A tyrosine near the end of the target's chain marks this site, where short strands rich in valine and lysine lie among helices. The target is a bacterial polymerase nucleotidyl transferase domain-containing protein, possibly just one domain of it, and the binder is a nanobody. All structures and outcomes here are computed predictions of binding, with nothing measured.

The target sequence is MSTTARLSDQSIAAAVQALAEGAHPQKIVLFGSYARGDATADSDLDLLVIADEVNDRASEMVRLRRLLRPLRVPADVLVYSADEVSRWGAQTGTALYWALREGKVVYG

The starting nanobody is QVQLQESGGGLVQPGGSLRLSCAASGFTFSIADMGWVRQAPGEGREWVSAITGIFGDTYYADSVKGRFTIARDNVKNTLYLLMDSLKSDDTAVYYCARRRYYNLLTGEYYYYWGQGTQVTVSS

Backbone model:
């Protein structure tokens, strides 16, 4: 395991692939320090999953984080439906807003 | 399945106007970043204009600023390009594009493309 380095692009791509296979989302957005280019070894990966529907957000967030456990990628995963993104994504001062504003679509 | 179908091209005299349409389906249009790309014979593809889904930010190539307007209709799932003051240099096939994703391993952006609609500006 890396002890002193930020996550590689290969590790990030593997995490994105695991979420894509497990959730079949419309999009995955990389945001936070890895999207800005200022990540360090202490930075967590920040991912937004945009799905067709979200029936139980808390349960889905837990499920998606569990998909990343075998990869040993420490990550924060947000989950929203496409409809929620359309309705709420421009509301300033929210985590969703900043994920969309600074983020980079890495699956879609 | 993502589908993009352009229409509205044709033959027009210099100084004329056209409106291109792109009917979109197979994805949530309102959150999609969309744009127009053109390709003249023997040339590479050139970005003409783009509009983001959530924030509605617009971009125009310098060659079309002040003459072209991009617009989206999230009710009809349709992207438009309003082209005024057309010049012979604007002759090209115009493609509707939807941003797909940035590939982390190759460093390249990927897009869905339509079939294109021909715009011909000649006297």
């Amino acid at each position: 395991m890396s002890t002193t380095a930020r996550l590689s692009d290969q590790s990030i791509a593997a995490a994105v692939q695991a979420l894509a296979e497990g959730a079949h989302p419309q999009k995955i957005v990389l945001f936070g320090s890895y999207a800005r280019g200022d990540a360090t070894a202490d930075s967590d990966l920040d991912l937004l999953v945009i799905a067709d529907e979200v029936n139980d957000r808390a349960s889905e967030m837990v499920r998606l984080r569990r998909l990343l456990r075998p990869l040993r990628v420490p990550a924060d995963v947000l989950v929203y439906s496409a409809d929620e993104v359309s309705r709420w994504g421009a509301q300033t001062g929210t985590a969703l807003y900043w994920a969309l504003r600074e983020g980079k679509v890495v699956y879609g | 399945q993502v589908q993009l179908q352009e229409s509205g091209g044709g033959l027009v005299q210099p100084g004329g106007s056209l409106r291109l349409s792109c009917a979109a389906s197979g994805f949530t249009f309102s959150i999609a970043d969309m744009g127009w790309v053109r390709q003249a014979p023997g040339e590479g593809r050139e970005w003409v204009s783009a509009i983001t889904g959530i924030f509605g930010d617009t971009y125009y190539a310098d060659s079309v600023k002040g003459r072209f307007t991009i617009a989206r209709d999230n009710v009809k799932n349709t992207l438009y390009l309003l082209m005024d003051s057309l010049k012979s240099d604007d002759t090209a096939v115009y493609y509707c594009a939807r941003r797909r994703y940035y590939n982390l391993l190759t460093g390249e952006y990927y897009y869905y493309w339509g079939q294109g609609t021909q715009v011909t500006v000649s006297s």

Numbering is sequential along each chain and follows no antibody scheme. Each step makes one replacement in the current lead, initially the starting nanobody, and is judged against it.

What does Y101L do in the binder's CDR3?

Predicted affinity decreases sharply. The tyrosine lies against target V105, V106 and Y107, and with leucine the binder cannot be placed reliably. This strand may need the broad face of a ring.

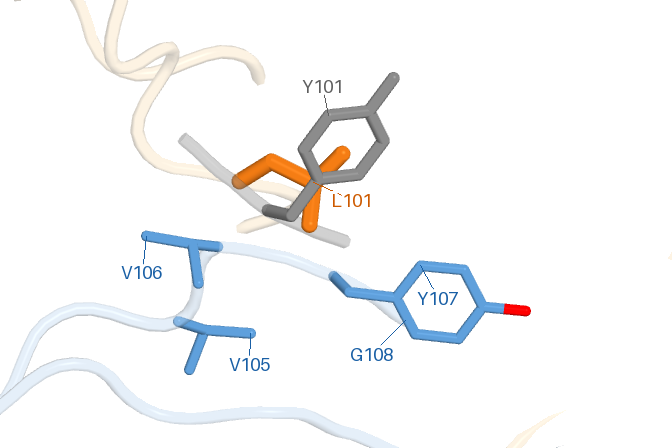
Y101L beside target V105 to G108, with the old side chain gray, the new one orange and target residues blue. Throughout, dashed lines are the polar contacts of just the one model drawn; the text counts only contacts that most of the models share.

How does R100K fare, one position earlier?

It is predicted to be tolerated, with about the same affinity, and the current lead stays. Arginine hydrogen-bonds to the backbone of target G108, whereas lysine only grazes target K27, V105 and G108. That bond seems to contribute little.

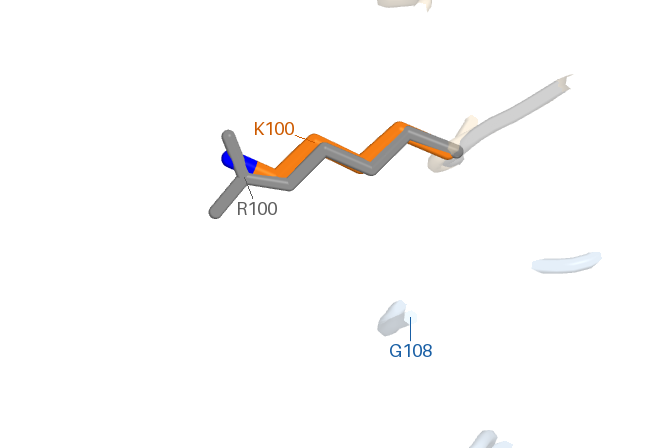
R100K beside target G108.

What follows from Y101W?

This replacement is predicted to be damaging. Tryptophan keeps the contacts with target V105, V106 and Y107 and adds G108, so lost contact is not the explanation. The larger ring may simply fit less well.

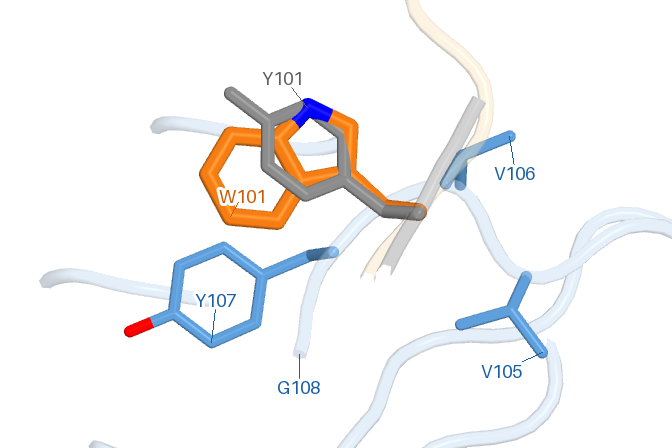
Y101W with target V105, V106, Y107 and G108.

How does L104T, further along CDR3, affect the complex?

It is predicted to destabilize it. Leucine meets a hydrophobic patch of target I12, A13 and V106, while the smaller, polar threonine reaches only V106.

Elsewhere, binder I31 gains contact with target Q26, and binder D33 forms a salt bridge with target K27. However, binder I54 loses target G89 and A90, and binder R100 loses its hydrogen bond. Poorer coverage of the patch is a plausible cause, though these shifts may contribute.

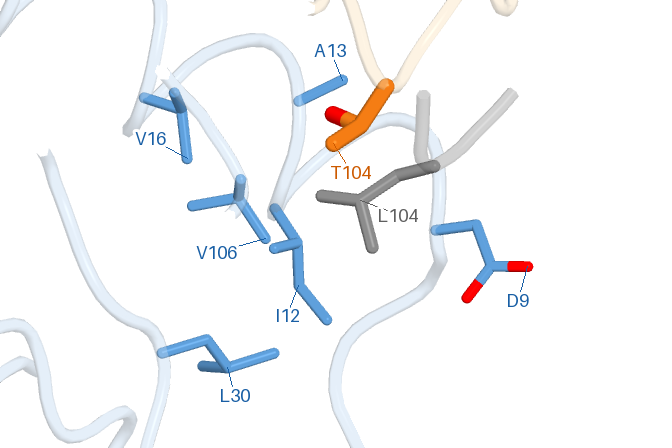
L104T among target residues including I12, A13 and V106.

What about Y102R in the same loop?

A large decrease in affinity is predicted. The tyrosine rests against target K104 and shares a backbone-to-backbone hydrogen bond with target V105, while arginine holds no lasting contact. Binder I54 also parts from target A90, and binder R100 loses its bond to target G108. A positive charge beside the target's lysine may upset the backbone pairing.

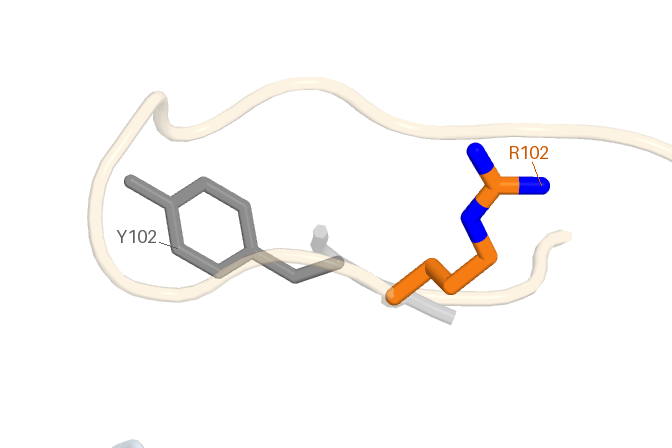
Y102R, with the old binder overlaid on the new pose and no target residue near enough to draw.

What is the effect of R100L?

Predicted affinity increases, and this variant becomes the current lead. The arginine's bond to target G108 gives way to a hydrogen bond from the leucine's backbone to target K27. Since lysine brings no gain here, the benefit may come from removing positive charge near K27.

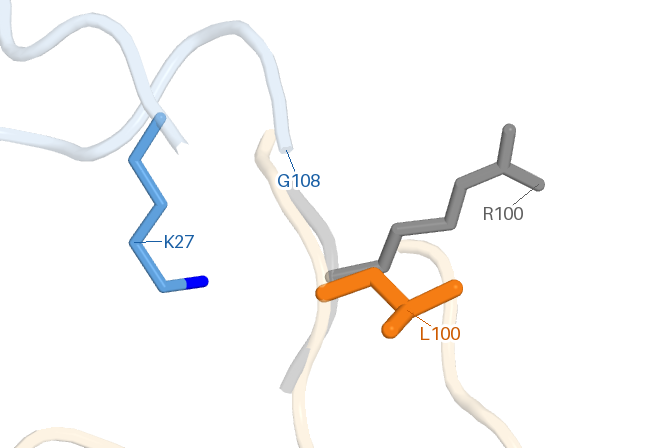
R100L with target K27 and G108.

How does I54V in CDR2 turn out?

It is predicted to be advantageous and joins R100L in the current lead. Isoleucine touches target V85, G89, A90 and L100, and valine keeps all but V85. The contacts alone do not explain the gain, though a smaller branched side chain may sit more easily against this target loop.

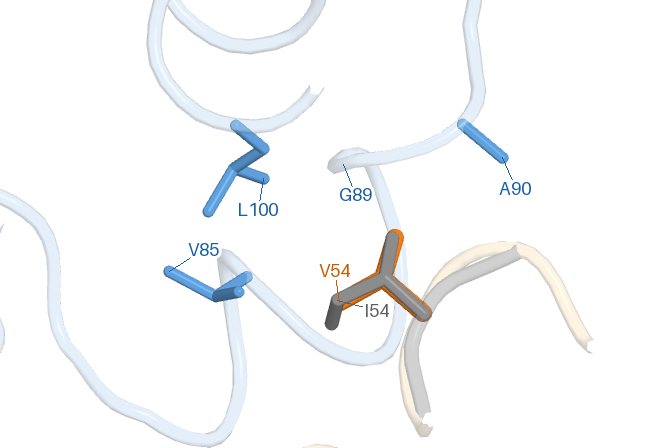
I54V with target V85, G89, A90 and L100.

What happens with A32F in CDR1?

Predicted affinity decreases. Alanine has no persistent target contact, whereas phenylalanine leans on target K27. The backbone of binder T28 gains a hydrogen bond to target Q26, and binder I31 gains contact and a backbone hydrogen bond with K27. Binder R98 also ceases to lie near that like charge. These changes look helpful, so the contacts leave the result unexplained.

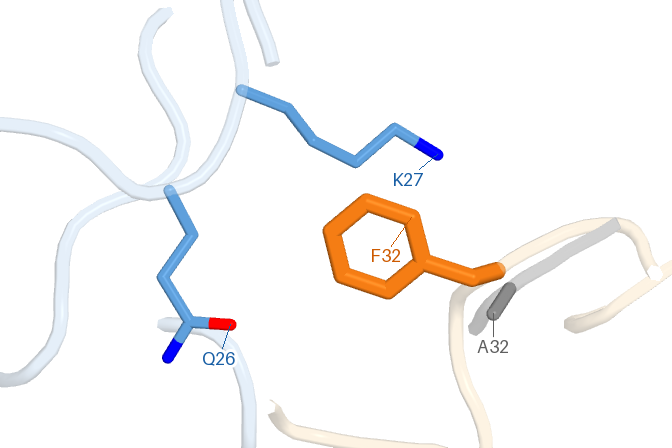
A32F beside target Q26 and K27.

What does L104M bring to CDR3?

The step is predicted to be damaging. Methionine keeps target I12 and V106, loses A13 and reaches D9 and L30. The patch appears to suit compact, branched leucine better than a long, flexible chain.

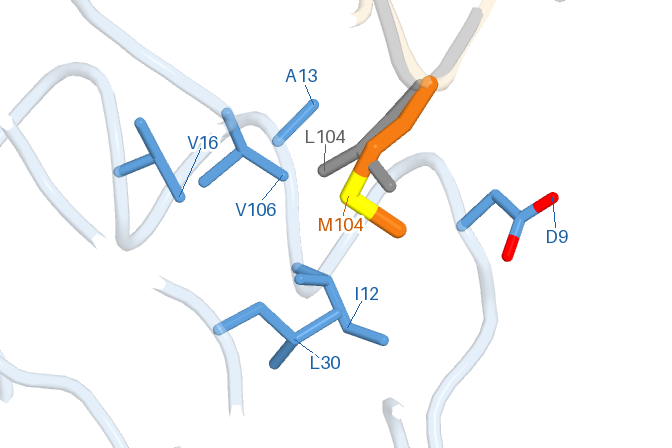
L104M with target D9, I12, A13, V16, L30 and V106.

How does the complex respond to F55P in CDR2?

Proline is predicted to destabilize it. Phenylalanine nestles among target A90, Y97, L100 and R101, but proline only brushes A90 and R101. Losing the ring probably leaves this helix face uncovered, and proline may also constrain the binder's loop.

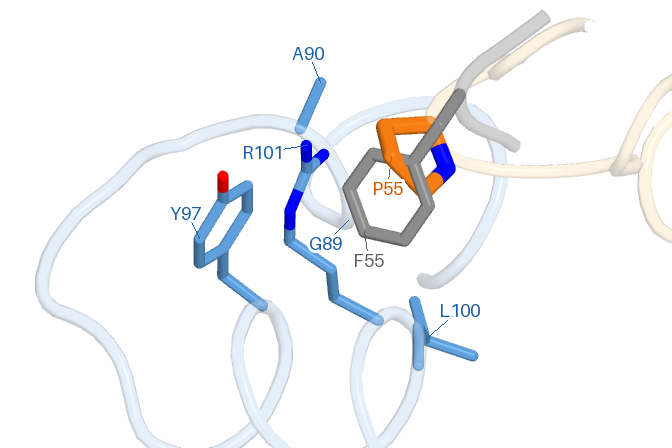
F55P with target G89, A90, Y97, L100 and R101.

What comes of Y109F in CDR3?

A decrease in affinity is predicted. Tyrosine makes only glancing contact with target K104, and phenylalanine makes none that persists. So faint a contact explains little, and the missing hydroxyl may matter to the binder's own loop.

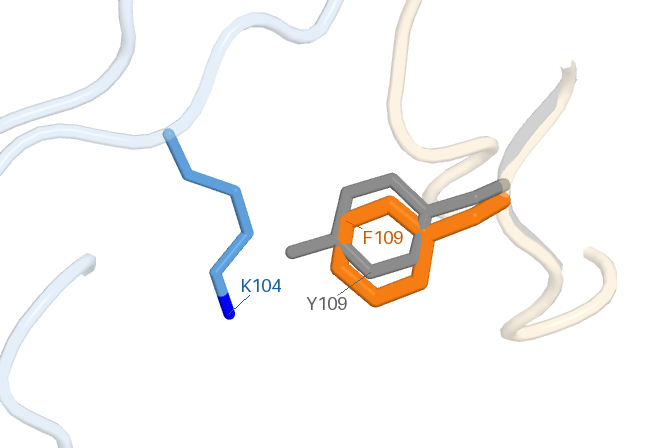
Y109F beside target K104.

And F55Q, back in CDR2?

It is predicted to be damaging. Glutamine hydrogen-bonds to the backbones of target G89 and Y97 and stays against Y97 and R101, while binder V54 picks up target V85. The ring's contacts with target A90 and L100 are gone, however, and polar bonds apparently cannot make up for that hydrophobic cover.

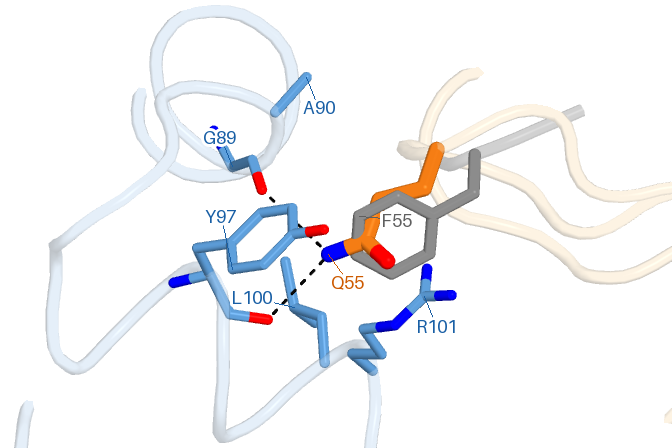
F55Q among target G89, A90, Y97, L100 and R101.

What does Y101L do with R100L and I54V in place?

Predicted affinity again decreases steeply. The tyrosine's contacts with target V105, V106 and Y107 give way to an uncertain binding pose. The same result in both backgrounds suggests that the dependence lies in this position itself.

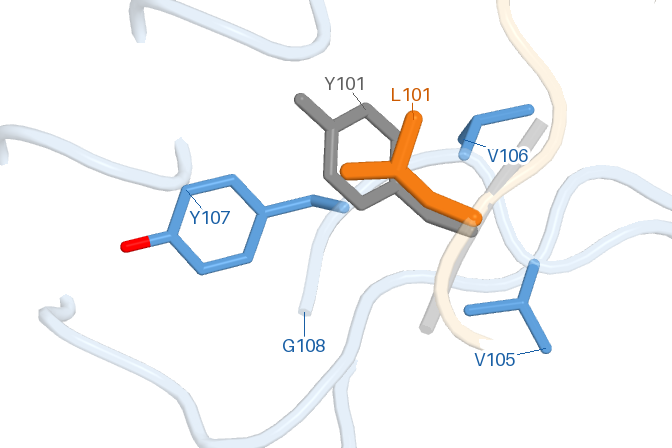
Y101L alongside target V105 to G108.

How does Y101D compare with the current lead?

It is predicted to destabilize the complex severely, and no dependable pose emerges. Aspartate is short and charged, probably a poor substitute for a ring lying over target V105, V106 and Y107.

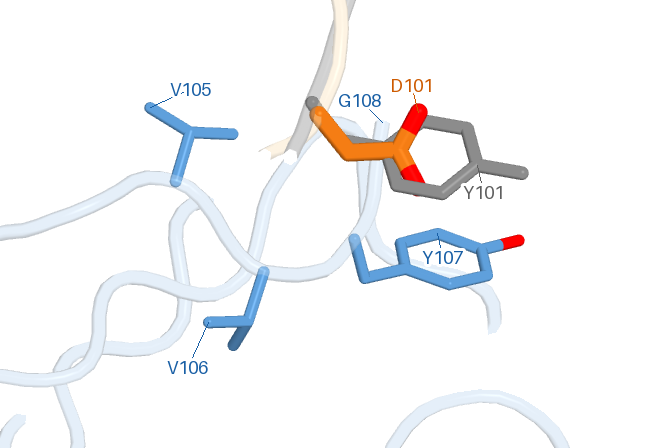
Y101D with target V105, V106, Y107 and G108.

What results from L100K in the binder's CDR3?

Predicted affinity decreases. In the current lead, leucine only skims target K27, V105 and G108, and lysine skims just the latter two. Such light contacts say little, but the outcome fits the idea that positive charge is unwelcome here, whether from lysine or arginine.

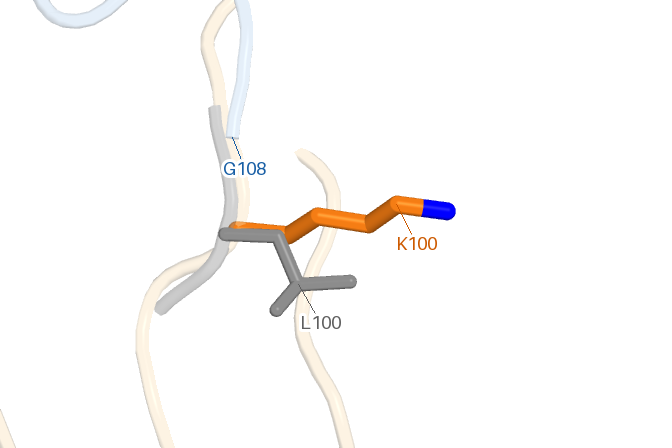
Binder L100K beside target G108.

What does the model make of L104Y?

This replacement is predicted to be highly damaging. Like methionine, tyrosine keeps target I12 and V106, drops A13 and adds D9 and L30. With the same partners but a greater penalty, its rigid bulk or its hydroxyl may be hard to accommodate.

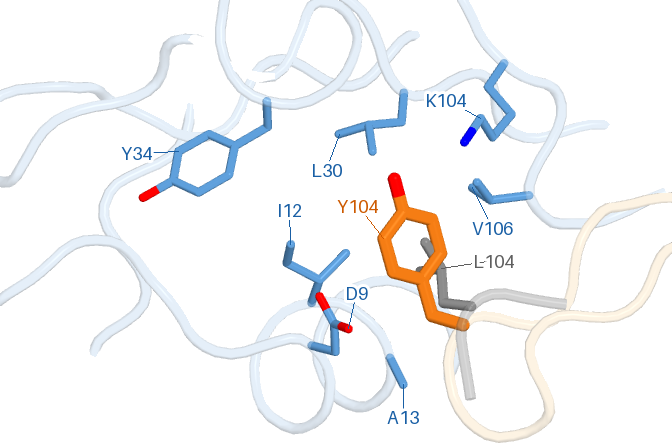
L104Y among target residues including D9, I12, L30, Y34 and V106.

Where does G53A in CDR2 take the design?

It is predicted to stabilize the complex and is carried into the current lead. Neither glycine nor alanine stays in contact with the target, but binder I31 gains contact with target K27. The effect is presumably indirect: alanine restricts the backbone more than glycine and may steady the loop bearing binder V54 and F55.

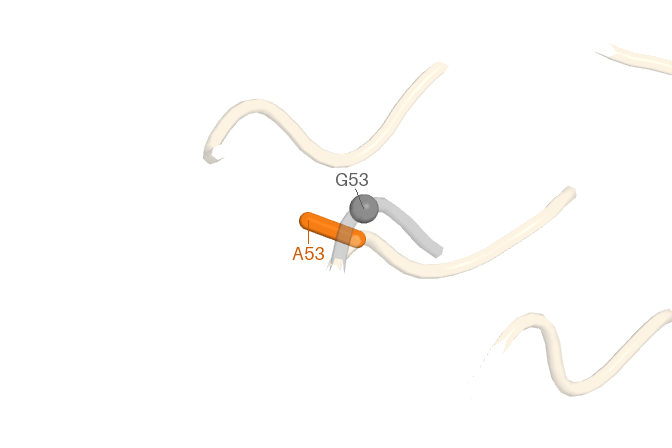
G53A, with no target residue close enough to be drawn.

How does A32F fare alongside G53A?

Predicted affinity decreases greatly. Unlike alanine, phenylalanine again touches target K27. Binder I31 gains contact with target Q26 and a backbone hydrogen bond to K27, binder L100 settles against target G108, and binder R98 is no longer near K27. Once more the contacts do not account for the loss, though the bulky ring may strain the binder's own loops.

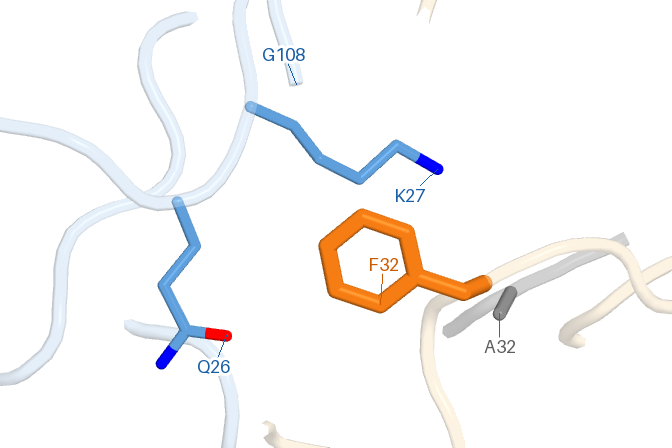
A32F with target Q26, K27 and G108.

Which design comes out best overall?

It is the nanobody carrying G53A, I54V and R100L. Its predicted affinity is far higher than that of the start, and its interface is modelled with confidence.

Its sequence is QVQLQESGGGLVQPGGSLRLSCAASGFTFSIADMGWVRQAPGEGREWVSAITAVFGDTYYADSVKGRFTIARDNVKNTLYLLMDSLKSDDTAVYYCARRLYYNLLTGEYYYYWGQGTQVTVSS

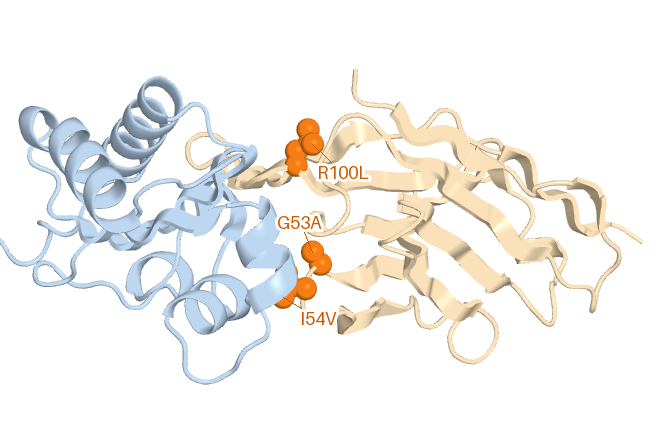
The whole final complex, with the target pale blue, the binder pale orange and side chains that differ from the start as orange spheres.

What does this target want from a binder?

The predictions favor a CDR3 that covers the target's last strand, with binder Y101 over target V105 to Y107 and binder Y102 against target K104, its backbone paired with V105. At binder position 104 they favor leucine, which meets target I12, A13 and V106, over threonine, methionine or tyrosine.

In CDR2, they favor an aromatic F55 against the target helix bearing Y97, L100 and R101, preceded by small A53 and V54. Binder T28 and S30 hydrogen-bond to target Q26 and S86, binder D57 forms a salt bridge with target R101, and binder I31 and L105 add nonpolar contact, though no step tests these positions.

On the binder, the predictions argue against positive charge at 100, where leucine does better, against a bulky ring at 32, and against giving up F55 or the tyrosines at 101, 102 and 109. Added contacts alone are a poor guide, since several replacements touch more of the target yet lower predicted affinity.